Substitutions in a minibinder designed against an RNA polymerase alpha subunit C-terminal domain-containing protein

The surface covered by the binder is a largely helical patch of aliphatic and aromatic side chains, bordered by acidic and basic ones. It belongs to an RNA polymerase alpha subunit C-terminal domain-containing protein from Candidatus Ryanbacteria, of which the sequence shown may be one domain.

Target sequence: MSYEKYILRLILEIPLSEFDGDMRMPTRLETSMRVANVHTLREIFTQYQNQAALLSATQVGKKTVRDFVAILMELEKRHGVRFDWLEHPKT

Starting binder, 67 residues: MESERERELRELRERVLRWLRENGAPSFAEVVRRFPDDMTDKSEEELLEIGLAMWRAMKEFRRERAQ

All structures are modelled, and every effect on binding comes from calculation rather than experiment. Each variant is made from, and compared with, the current lead, initially the starting binder. Substitutions are always in the binder.

The first variant combines p.Phe28Ser, p.Val32Glu and p.Leu48Trp. On binder helix 2, Phe28 rests against target Leu10 and His79, and Val32 against target Tyr3, Tyr6 and Ile7; on helix 3, Leu48 meets target Arg9, Leu10 and Glu13. The combination is predicted to be very harmful. No reliable pose emerges, plausibly because two polar side chains now face a hydrophobic surface.

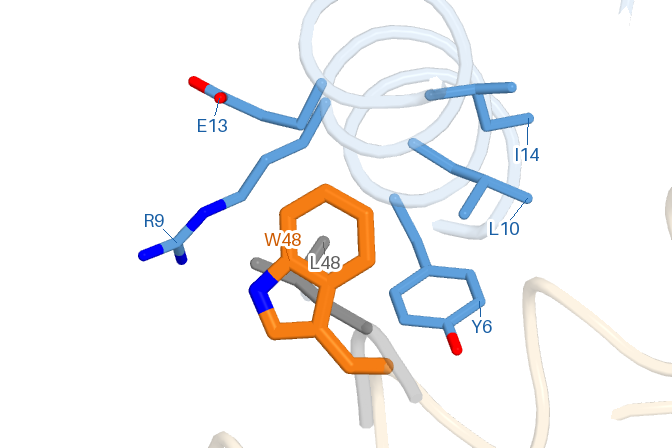
The p.Leu48Trp site, with the old side chain gray, the new one orange, and target residues including Arg9, Leu10 and Glu13 blue. In every panel, a dashed line is a polar contact in that particular model; only those that persist from model to model count as bonds in the text.

In p.Leu47Phe, p.Arg56Ser and p.Arg62Lys, the replaced leucine touches target Tyr6, and the arginines form salt bridges with target Glu18 and Asp20, respectively. This variant comes out far behind in the prediction. Phe47 reaches target Met1, Tyr6, Arg9 and Leu10, but both salt bridges disappear, which may outweigh the added packing.

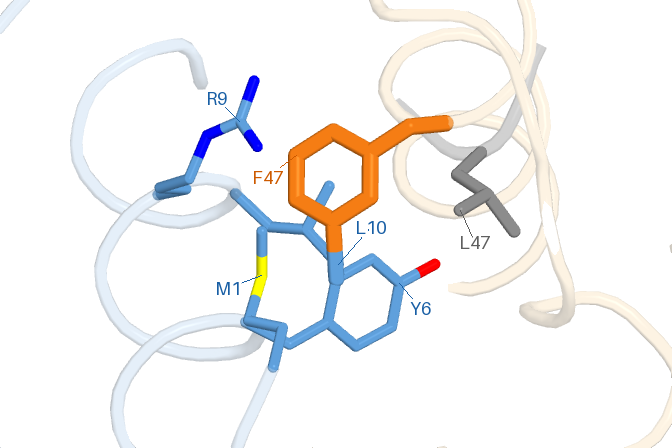
The p.Leu47Phe site with target Met1, Tyr6, Arg9 and Leu10.

Next come p.Leu47Glu, p.Gly51Val and p.Met58Leu. Leu47 and Gly51 make backbone hydrogen bonds to target Tyr6, while Met58 has no stable partner. The set is predicted to be helpful and becomes the current lead. Glu47 pairs with target Arg9, hydrogen-bonds to Tyr6 and touches Leu10; Val51 lies against target Leu10 and Ile14; Leu58 remains unengaged. Complementary charge and a hydrophobic side chain where glycine had none probably contribute, though neither is isolated.

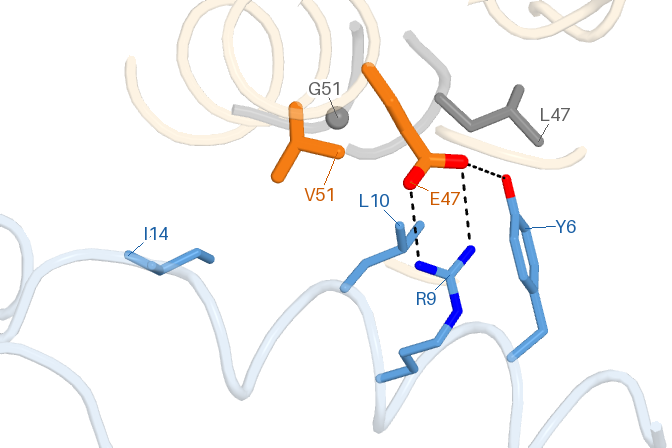
The p.Leu47Glu and p.Gly51Val sites with target Tyr6, Arg9, Leu10 and Ile14.

The substitutions p.Met39Pro, p.Leu48Lys and p.Val51Ala alter residues touching, respectively, target Leu10, Glu13, and both Leu10 and Ile14. The prediction puts the variant far behind. Pro39 meets target Met1 and Tyr6, and Lys48 bridges to target Glu13 but approaches the like-charged Arg42. Ala51 no longer reaches target Ile14, so thinner hydrophobic packing may be part of the cost.

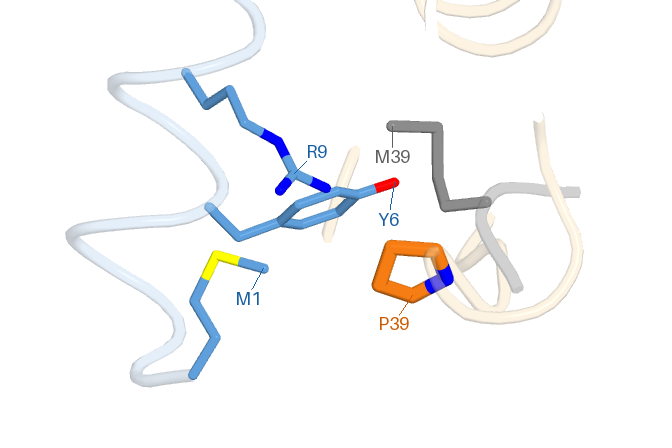
The p.Met39Pro site with target Met1, Tyr6 and Arg9, the old binder overlaid on the new pose.

Another variant pairs p.Pro36Arg, at a loop position without steady target contact, with p.Arg62Glu, whose arginine now sits near target Arg78. It is predicted to be strongly harmful, and its placement is uncertain. The contacts do not explain this; losing proline might loosen the binder's loop.

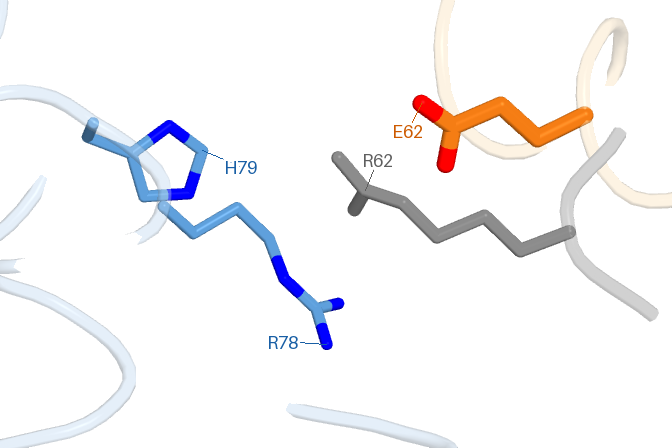
The p.Arg62Glu site with target Arg78 and His79.

The next variant carries p.Ala29Met, p.Val32Trp and p.Trp55Lys. Ala29 contacts target Tyr3 and Ile7, and Val32 target Ile7 and Leu10. Trp55 covers target Ile14, Phe19 and His79 and hydrogen-bonds to the Glu18 backbone. The result falls far behind in the prediction, with no dependable pose. Crowding along helix 2 and loss of the buried indole are both plausible causes.

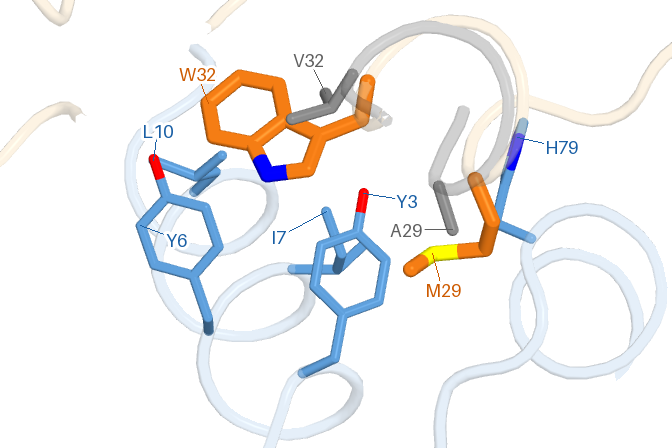
The p.Ala29Met and p.Val32Trp sites, overlaid on the earlier pose, with target Tyr3, Ile7 and Leu10.

With p.Met39Leu, p.Leu52Val and p.Arg62Glu, the outgoing methionine touches target Leu10, the leucine target Pro15 and Glu18, and the arginine lies near target Arg78. This variant comes out ahead in the prediction, and all three substitutions are carried forward. Leu39 grazes target Tyr6, Val52 retains target Glu18, and Glu62 forms a salt bridge with target Arg78, although Asp22 is nearby. Turning repulsion into attraction may help. Since p.Arg62Glu fares badly alongside p.Pro36Arg, that earlier loss probably reflects the loop substitution or the pairing.

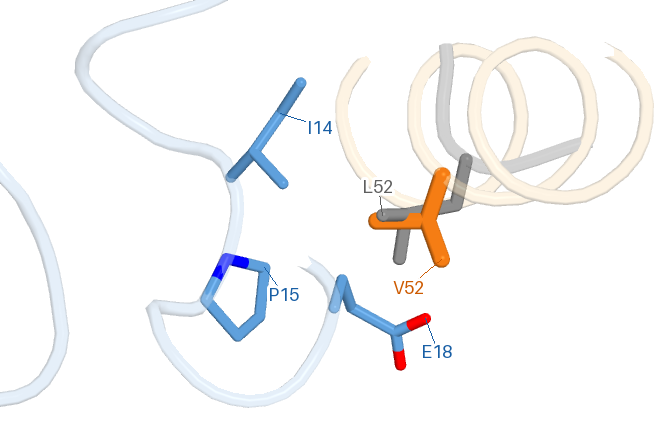
The p.Leu52Val site with target Ile14, Pro15 and Glu18.

The substitutions p.Phe28Leu, p.Glu47Asp and p.Arg56Val replace a ring lying against target Leu10, Ile11 and His79, and the salt-bridge partners of target Arg9 and Glu18. Together they are predicted to be very harmful. The binder cannot be placed confidently, perhaps because smaller side chains weaken packing and charge pairing at once.

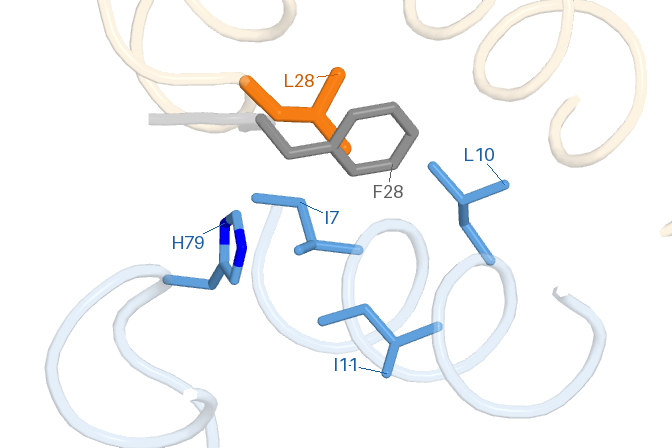
The p.Phe28Leu site with target Ile7, Leu10, Ile11 and His79.

In p.Val51Phe with p.Glu62Arg, the valine being replaced contacts target Leu10 and Ile14, and the glutamate pairs with target Arg78. The prediction leaves this variant far behind. Phe51 touches only target Leu10, which binder Phe28 and Val32 both lose, suggesting that the ring displaces its neighbours. Arg62 also restores like charge near target Arg78.

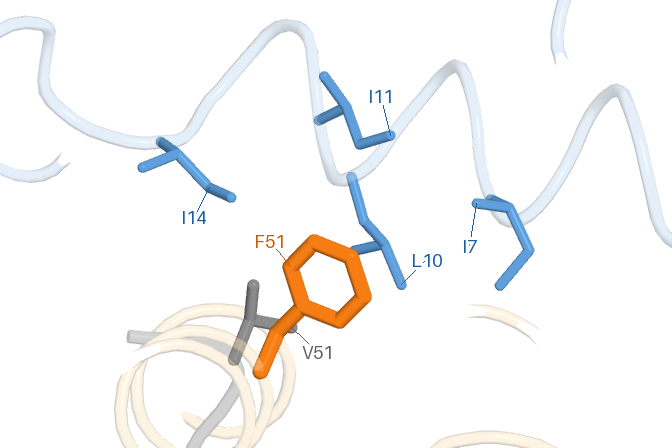
The p.Val51Phe site with target Ile7, Leu10, Ile11 and Ile14.

Next, p.Ala29Val, p.Val52Tyr and p.Glu62Gly change the alanine beside target Tyr3 and Ile7, the valine against target Glu18, and the partner of target Arg78. A strongly harmful effect is predicted, and no convincing complex forms. Added bulk may fit poorly, while glycine removes a charge and tends to destabilize helices.

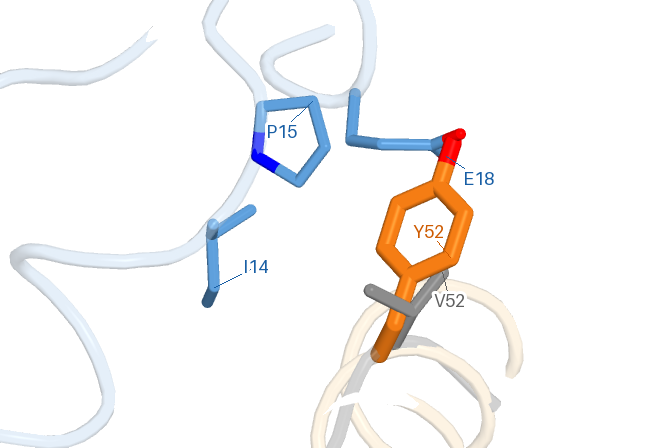
The p.Val52Tyr site, overlaid on the earlier pose, with target Ile14, Pro15 and Glu18.

The pair p.Leu48Lys and p.Lys59Leu replaces a leucine touching target Glu13 and a lysine near target Arg78. It is predicted to be harmless but no improvement, so the current lead stays. Lys48 bridges to target Glu13 and Leu59 rests on target Asp20. These positions are probably exposed enough that such exchanges matter little.

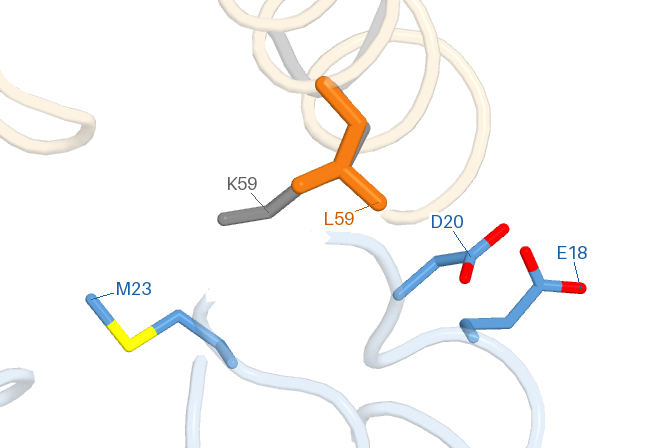
The p.Lys59Leu site with target Glu18, Asp20 and Met23.

With p.Phe28Ile, p.Glu47Arg and p.Arg56Lys, the residues changed are again the ring on target Leu10, Ile11 and His79 and the partners of target Arg9 and Glu18. The variant comes out far behind in the prediction. The binder shifts: Ile28 keeps only target His79, Arg47 moves to target Met1 and Tyr6, and Lys56 has no lasting contact. Loss of the ring and both salt bridges likely undermines the original arrangement.

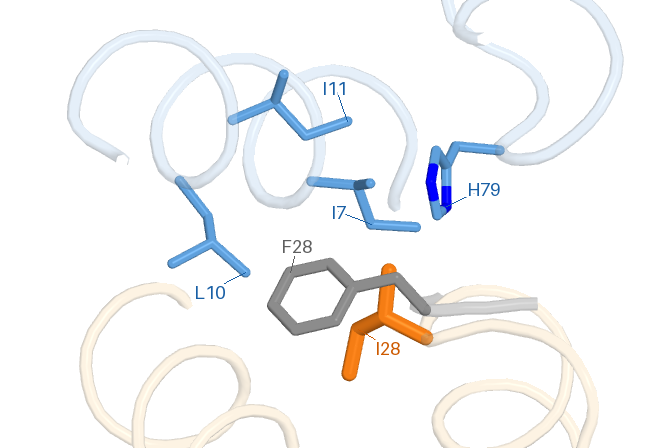
The p.Phe28Ile site with target Ile7, Leu10, Ile11 and His79.

Another variant joins p.Glu8Gln, at a helix 1 position with no steady target partner, to p.Leu48Lys, whose leucine touches target Glu13. It comes out about level in the prediction and is not retained. Here Lys48 only brushes target Glu13, suggesting that its earlier salt bridge is marginal.

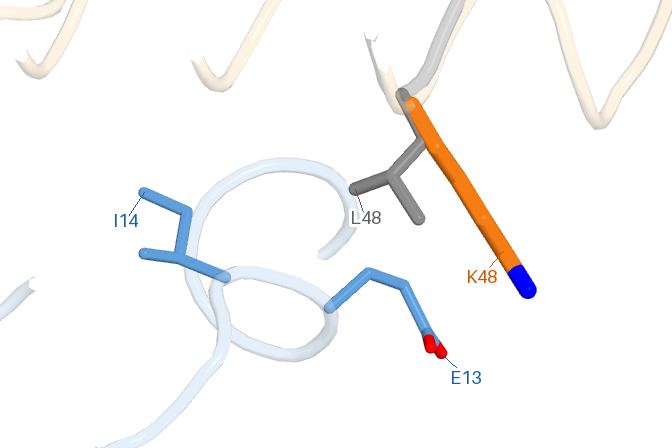
The p.Leu48Lys site with target Glu13 and Ile14.

The substitutions p.Pro26Val and p.Asp38Glu affect loop residues lacking stable target contacts. They are predicted to be helpful, and both enter the current lead. Val26 just reaches target Arg78 and His79, while Glu38 stays unengaged. These contacts are too slight to explain the gain.

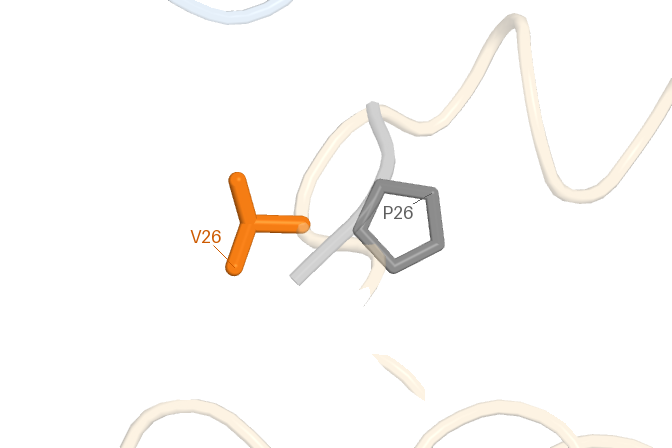
The p.Pro26Val site, with no target residue near enough to be drawn.

The set p.Leu48Ile, p.Val51Ala and p.Trp55Tyr alters the leucine on target Glu13, the valine on target Leu10 and Ile14, and the tryptophan spanning target Ile11, Ile14, Glu18, Phe19 and His79. It comes out behind in the prediction. Ile48 keeps its partner, but Ala51 loses target Ile14, and Tyr55 loses target Ile11 and the hydrogen bond to the Glu18 backbone. The remaining aromatic packing may limit the damage.

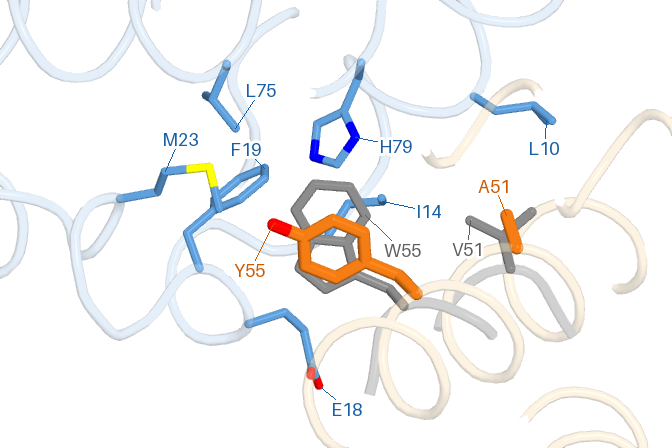
The p.Trp55Tyr and p.Val51Ala sites with target Leu10, Ile14, Glu18, Phe19 and His79.

In p.Glu47Asp, p.Val52Ser and p.Lys59Arg, the original glutamate engages target Arg9 and Leu10, the valine touches target Glu18, and the lysine sits near target Arg78. The combination is predicted to be very harmful. Ser52 hydrogen-bonds to target Glu18, and Arg59 bridges to target Asp20 and Asp22, but Asp47 makes no stable contact and binder Trp55 loses target Ile11. Aspartate appears too short, and the new polar contacts seemingly do not compensate.

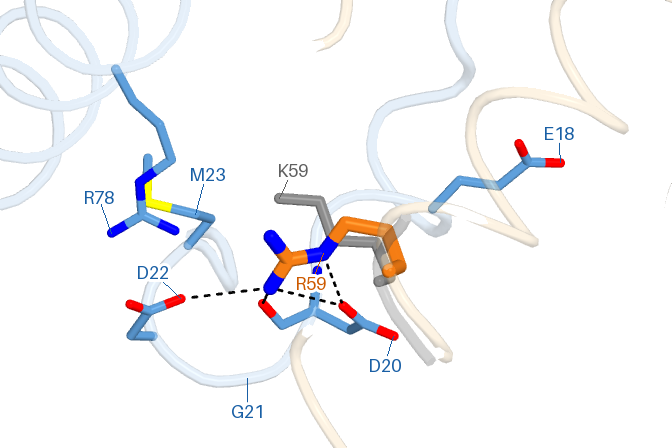
The p.Lys59Arg site with target Asp20, Asp22, Met23 and Arg78.

The best design overall carries p.Pro26Val, p.Asp38Glu, p.Met39Leu, p.Leu47Glu, p.Gly51Val, p.Leu52Val, p.Met58Leu and p.Arg62Glu. It comes out far ahead of the starting binder in the prediction, with a confidently modelled interface.

Final binder: MESERERELRELRERVLRWLRENGAVSFAEVVRRFPDELTDKSEEEELEIVVAMWRALKEFERERAQ

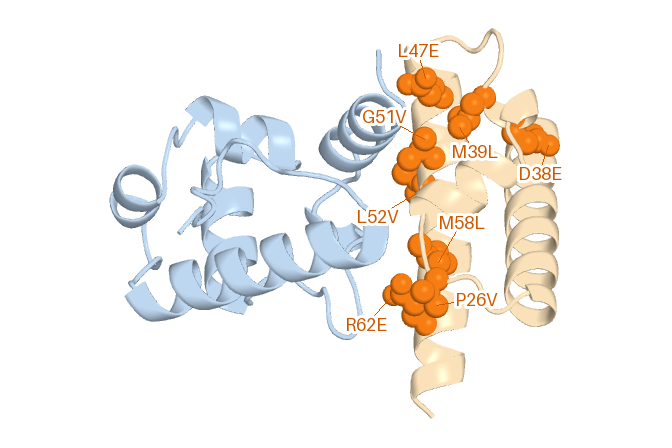
The final complex, with the target pale blue, the binder pale orange, and side chains differing from the start as orange spheres.

The predictions favor a binder that covers target Leu10, Ile11, Ile14, Phe19 and His79 with closely fitted hydrophobic groups: phenylalanine at binder position 28, valine at 51 and tryptophan at 55, with compact residues at 29 and 32 against target Ile7. Around this core, they favor binder Glu47 opposite target Arg9, binder Arg56 opposite target Glu18, and binder Glu62 opposite target Arg78. Binder position 48 tolerates lysine, and 59 leucine. Because substitutions come in groups, these individual preferences remain inferences. The predictions disfavor combinations that remove either aromatic anchor, enlarge positions 29 or 32, shrink or greatly enlarge position 51, or shorten or reverse the charge of the acid at 47, even when new salt bridges appear elsewhere.